Q: The target is a Pseudomonadota acyl carrier protein: MTIDIDELKNLILDAAEKEEPDGGISPDEVLFGEESRLDLDSIDALQISMAIQQRYGIRLSDSKETRRAMASLQSLAAFLSQ

The starting nanobody, numbered sequentially like the target, is: QVQLQESGGGLVQAGGSLRLSCAASGTLGDFFVMGWYRQAPGKERELVASIFLDFLIDYADSVKGRFTISRDNAKNTVYLQMNSLKPEDTAVYYCAVLLVSLANPHDRTYYWGQGTQVTVSS

Predicted starting complex, target first:
């Protein structure tokens, strides 16, 4: 399955109820934590994980896999394509 | 139905430490946030810290650097290590579990513990 990174971006923004920042989101940009521009919190992460399961049928429930997958749009798209 | 069992509150001098624990049981599934809220007399209940899985963590600005939340996913238990306590940390602390549904991920359901009193004296 090929994942459309723009679709994934919009799914994340919609699930977190955030607007896209000026200049857009680079595929390798960190999504979470103090270095991220998106100000996503743990509740946003929960809602994003559920939205991913709803849209792609993939459960992000293992902490190690989820930490790796949710680092960026690019890492998440690569994980979901497997 | 979700049940929460809190422990660890008490009286401590300013500068001291306490550790709160909360075990969750019931119909949880894989996707839920655990956290701690607090309410002082005459104030609204406020978020102290929350955690998804074991690494997606948020803190209120007033506790950053002093409090640490952690989670044991195998036990569905959340912990709050409170260091460098101040009198303004005095409150009833509530454990919370937040669920969302697959049908509507924006539809939030909170479950609350009974609360545990934390009192910090000067």
């Amino acid at each position: 399955m090929t994942i459309d990174i723009d679709e994934l971006k919009n799914l994340i923004l919609d699930a977190a109820e955030k607007e896209e920042p000026d200049g857009g989101i680079s595929p390798d940009e960190v999504l979470f934590g103090e270095e991220s521009r998106l100000d996503l919190d743990s509740i946003d992460a929960l809602q994003i994980s559920m939205a991913i399961q709803q849209r792609y049928g993939i459960r992000l429930s293992d902490s190690k896999e989820t930490r790796r997958a949710m680092a960026s749009l690019q890492s998440l798209a690569a994980f979901l394509s497997q | 139905q979700v049940q929460l069992q809190e422990s660890g509150g008490g009286l401590v001098q300013a500068g001291g430490s306490l550790r709160l624990s909360c075990a969750a049981s019931g119909t949880l599934g894989d996707f839920f946030v655990m956290g701690w809220y607090r309410q002082a007399p005459g104030k609204e209940r406020e978020l102290v810290a929350s955690i998804f899985l074991d690494f997606l963590i948020d803190y209120a600005d007033s506790v950053k650097g002093r409090f640490t939340i952690s989670r044991d996913n195998a036990k569905n238990t959340v912990y709050l290590q409170m260091n460098s306590l101040k009198p303004e940390d005095t409150a009833v602390y509530y454990c919370a579990v937040l669920l969302v549904s697959l049908a509507n991920p924006h539809d939030r359901t909170y479950y609350w513990g009974q609360g545990t009193q934390v009192t910090v004296s000067s």

A: All structures here, and all verdicts on whether binding rises, falls or holds, come from computation rather than measurement.

Q: What does V100Q in the nanobody's CDR3 do?

A: Predicted binding is unchanged, so the starting design remains the parent. Like valine, glutamine lies against target L46 and M50, and it adds a hydrogen bond to Q47. A few CDR1 and CDR2 contacts disappear, which may offset that bond.

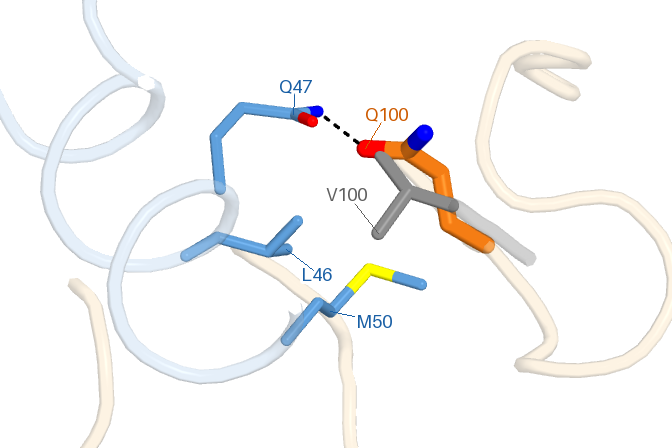
V100Q beside target L46, Q47 and M50, with the old side chain gray, the new one orange and target residues blue. Throughout, dashed lines are the polar contacts of just the one model drawn; the text counts only contacts that most of the models share.

Q: What about D30T in CDR1 with F52M in CDR2?

A: The pair reduces predicted binding and is dropped. Threonine still touches target S61 but cannot form aspartate's salt bridge with R59. Methionine retains target A45 and L46 while losing S42 and S49, which the broad ring also covered. Either loss could be responsible.

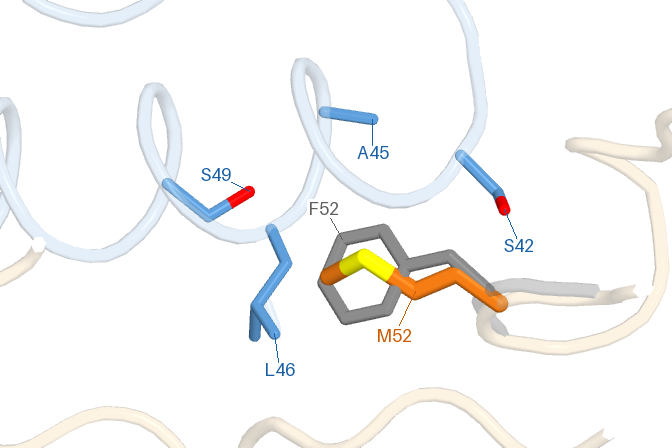
F52M with target S42, A45, L46 and S49.

Q: How does F31W in CDR1 fare?

A: It leaves predicted binding unchanged, and the parent stays. Tryptophan keeps phenylalanine's contacts with target L46, S49 and M50 but gives up Q53, R59 and S61. Hydrogen bonds between CDR2 and target S42 rearrange, perhaps compensating.

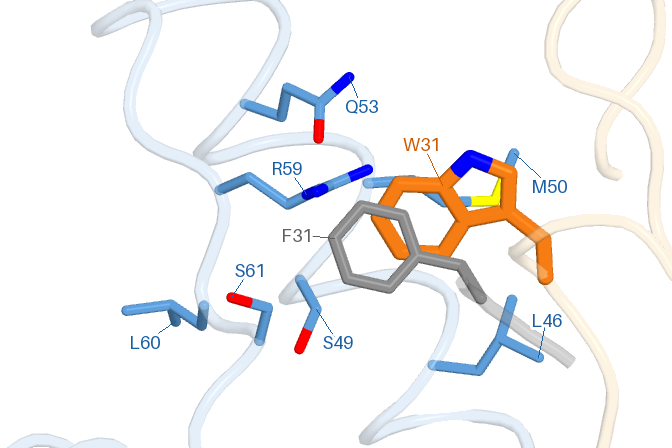
F31W among target L46, S49, M50, Q53, R59 and S61.

Q: And P105K in CDR3?

A: Predicted binding is unchanged, so proline stays. A backbone hydrogen bond to target Q47 gives way to a salt bridge between lysine and target D14, apparently an even exchange.

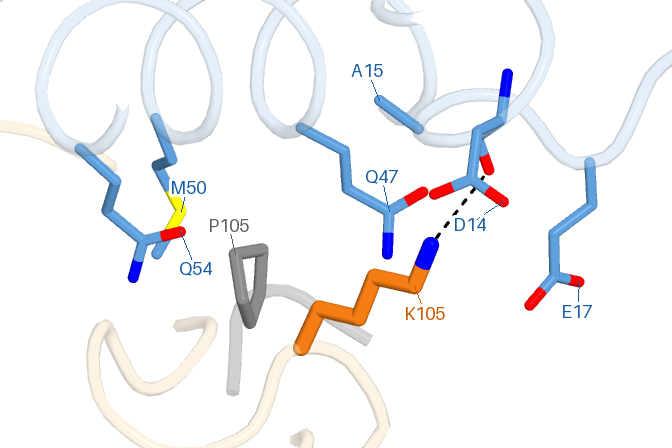
P105K near target D14 and Q47.

Q: What happens with V33F in CDR1 and F55A in CDR2?

A: Predicted binding is greatly reduced, and both are discarded. Valine sat against target S42 and L46, and phenylalanine against S63, T66 and R67. The variant cannot be placed reliably on the target, so its contacts are unknown. Crowding at binder position 33 and lost surface at 55 are both plausible causes.

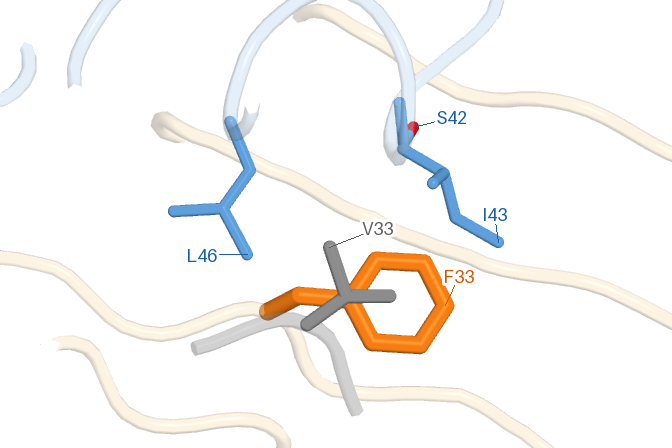
V33F with target S42, I43 and L46.

Q: What does D30Y in CDR1 do?

A: It improves predicted binding and becomes the parent. The salt bridge with target R59 goes, but tyrosine rests against both R59 and S61, and aromatic rings stack well with arginine. CDR3 also gains hydrogen bonds to target Q54 and D14, so the benefit may not be purely local.

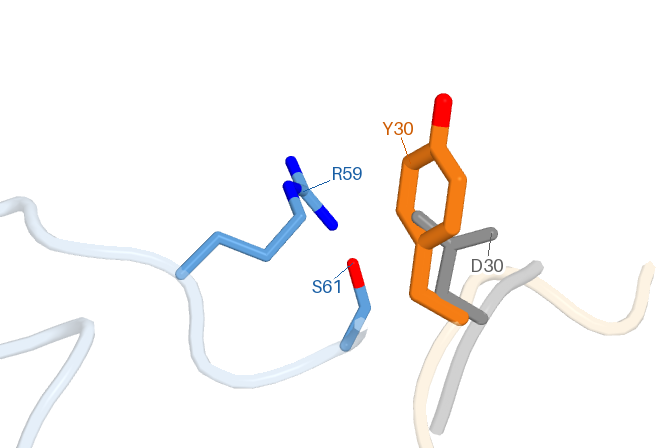
D30Y beside target R59 and S61.

Q: How about L102Y in CDR3?

A: With predicted binding unchanged, leucine is retained. Both residues touch target M50, Q53 and Q54 and make a backbone hydrogen bond to Q54, so the ring seems to add little. Binder R108 loses its hydrogen bond to target Q47.

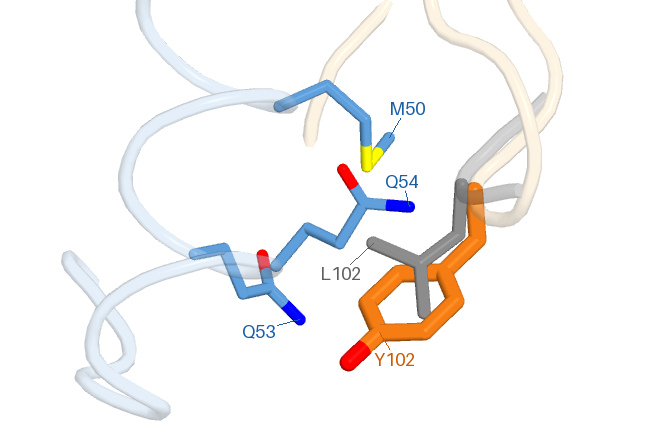
L102Y against target M50, Q53 and Q54.

Q: What comes of F31Y in CDR1 with D54Q in CDR2?

A: Predicted binding is improved, and both changes enter the parent. Tyrosine keeps the ring against target S49 and M50 and replaces a simple contact with L60 by a hydrogen bond to its backbone. Binder Y30 now bonds to that backbone too. Glutamine gives up aspartate's hydrogen bond to target S63 and settles against D62, where a neutral side chain should be more comfortable than an acid. The two contributions cannot be separated.

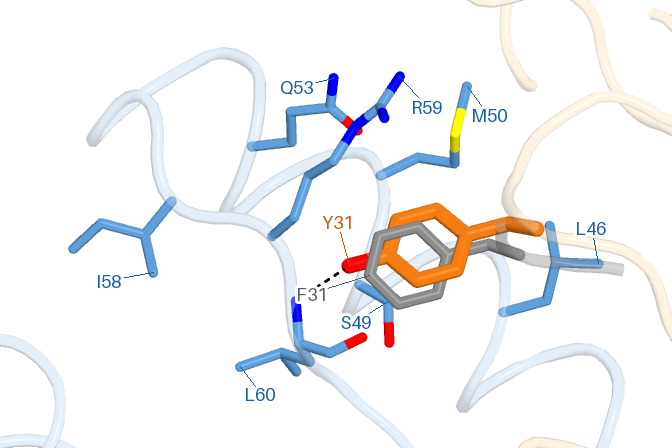
F31Y with target S49, M50, L60 and their neighbors.

Q: And L99M in CDR3?

A: This improves predicted binding and is carried forward. Leucine had no consistent target contact, and methionine only grazes target L46. The effect may be indirect, since binder Y31 gains contact with target L46 and L60, and binder L98 with L46.

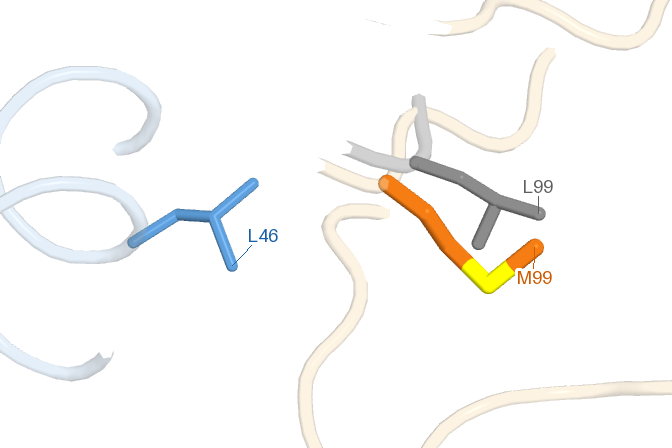
L99M near target L46.

Q: What about L53S in CDR2 with L102V in CDR3?

A: Together they leave predicted binding unchanged, and neither is kept. Serine only brushes target D62, which leucine lay against, while valine preserves the contact with M50. Binder Y30 loses its hydrogen bond to target L60, and binder Y31 trades L46 and L60 contacts for target Q53. The contacts do not explain why this costs so little.

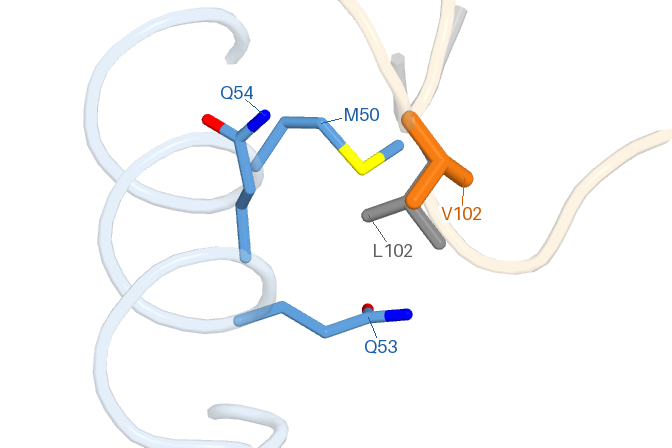
L102V beside target M50, Q53 and Q54.

Q: How do Y30L in CDR1 and F55Y in CDR2 fare?

A: Predicted binding is reduced, so the parent stands. Leucine touches target Q53 and R59 but loses the hydrogen bond to the L60 backbone. At binder position 55, tyrosine keeps target R67 but leaves T66 and M70 for D62, perhaps because a hydroxyl suits the methionine's surroundings poorly. Binder L56 also loses M70. Either change could account for the decline.

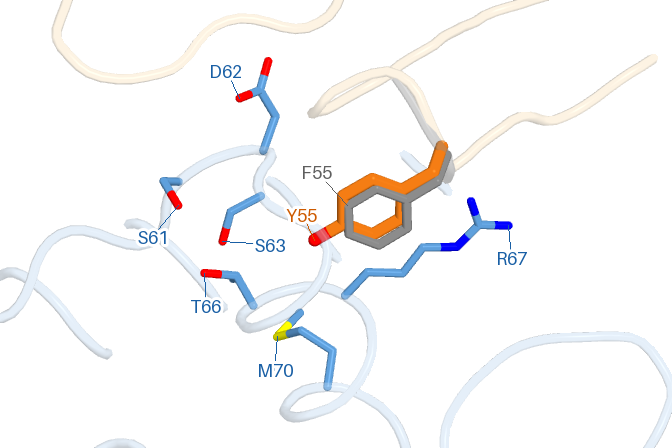
F55Y among target D62, T66, R67 and M70.

Q: What does I57T in CDR2 do?

A: Predicted binding comes out unchanged, and isoleucine stays. It makes no lasting target contact, and threonine merely skims target S42, so this position probably contributes little.

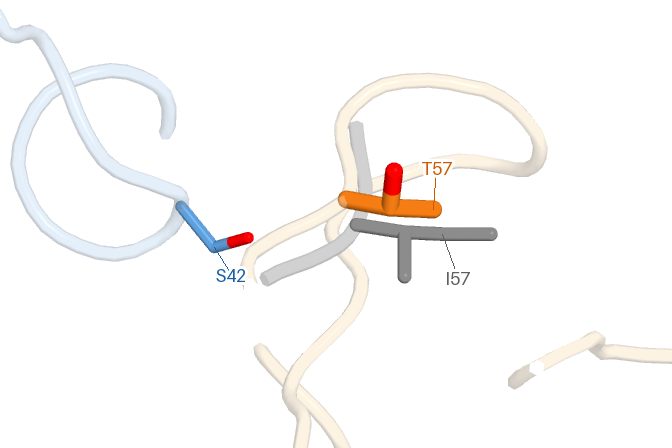
I57T near target S42.

Q: And Y30D with Y31H, both in CDR1?

A: They reduce predicted binding and are set aside. Aspartate restores the salt bridge to target R59 but loses the bond to the L60 backbone. Histidine keeps its own bond to that backbone and touches M50 and R59, yet no longer lies against L46, S49 or L60. The result fits the earlier preference for tyrosine over aspartate at binder position 30, though the smaller, more polar ring at 31 may contribute.

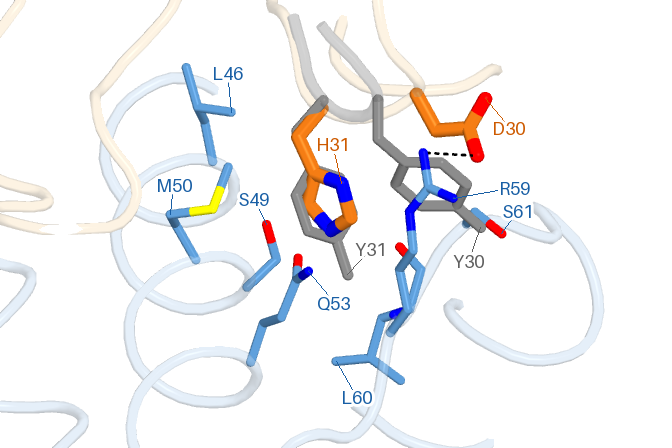
Y30D and Y31H with target L46, S49, M50, R59 and L60.

Q: What happens with Y30L in CDR1 and S101N in CDR3?

A: Predicted binding is sharply reduced, and the parent is retained. Leucine hardly reaches target R59 and lacks the bond to L60. Asparagine, like serine, only grazes target M50. Binder Y31, L98 and H106 also lose contacts. Both variants carrying Y30L decline, which casts suspicion on it, but it is never tested alone, and the contacts do not explain the larger drop here.

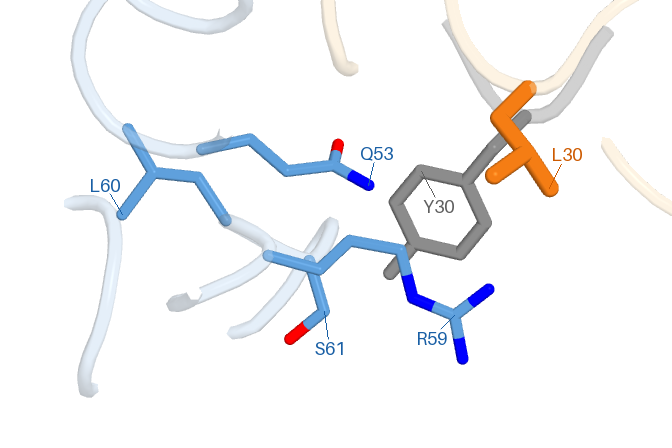
Y30L with target Q53, R59, L60 and S61.

Q: What about L53F in CDR2 with P105G in CDR3?

A: The result is improved predicted binding, and this becomes the parent. Leucine touched target D62, whereas phenylalanine spreads along L60, S61 and D62. The backbone of binder Q54 also gains a hydrogen bond to D62. Glycine loses proline's backbone bond to target Q47 and makes no stable contact. The ring's wider coverage is an appealing explanation, but added CDR3 flexibility could also matter.

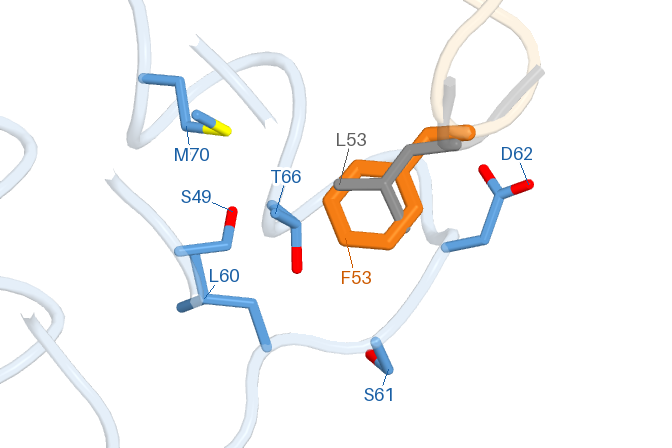
L53F along target L60, S61 and D62.

Q: How does I51N in CDR2 fare?

A: It reduces predicted binding and is not kept. Both residues make only glancing contact with target S42, but the loop's contacts shift. Binder Q54 leaves target D62 for R67, binder L56 loses M70, and binder F55 gains target F32 and A45. Position 51 usually faces a nanobody's core, so a polar side chain may weaken the loop's support.

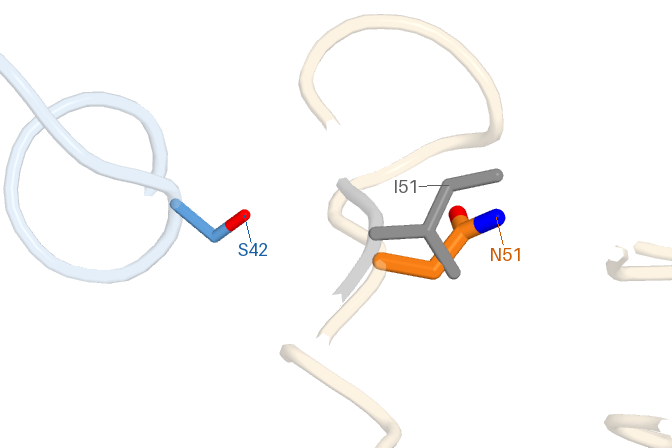
I51N near target S42.

Q: Which design is best overall?

A: It carries D30Y, F31Y, L53F, D54Q, L99M and P105G. Its predicted binding is greatly improved over the start, and its interface is modelled with confidence.

Its sequence is: QVQLQESGGGLVQAGGSLRLSCAASGTLGYYFVMGWYRQAPGKERELVASIFFQFLIDYADSVKGRFTISRDNAKNTVYLQMNSLKPEDTAVYYCAVLMVSLANGHDRTYYWGQGTQVTVSS

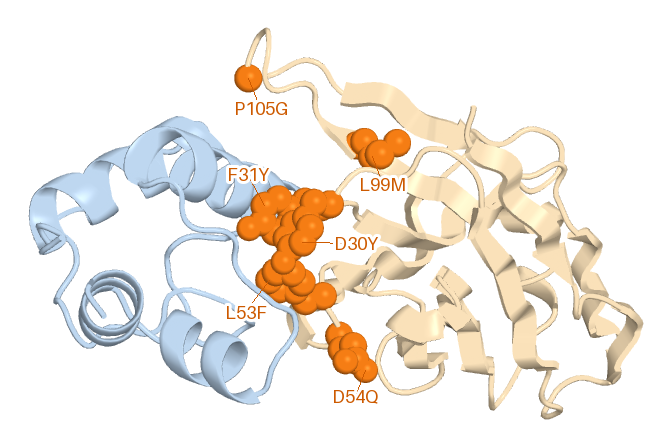
The final complex, with the target pale blue, the binder pale orange and side chains that differ from the start shown as orange spheres.

Q: What does this target want from a binder?

A: The predictions favor aromatic and other nonpolar side chains over the target helix spanning S42 to M50. Binder Y31, V33, F52, L98, V100 and L102 cover it, while binder S50 and D58 hydrogen-bond to target S42, although D58 sits near the like-charged target D41.

Along the target loop from R59 to D62, they favor rings and neutral polar groups. Tyrosines at binder positions 30 and 31 bond to the L60 backbone, with phenylalanine at 53 and glutamine at 54 alongside. Binder F55 extends the interface to target T66, R67 and M70, and binder L56 to target F32, A45 and M70. Methionine is preferred to leucine at binder position 99, probably indirectly, while 57, 100, 102 and 105 tolerate the alternatives tried.

The predictions argue against asparagine at binder position 51 and against choosing aspartate over tyrosine at 30 for the sake of a salt bridge. Leucine or threonine at 30, histidine at 31, phenylalanine at 33, methionine at 52, alanine or tyrosine at 55 and asparagine at 101 also call for caution, though each appears only in paired changes.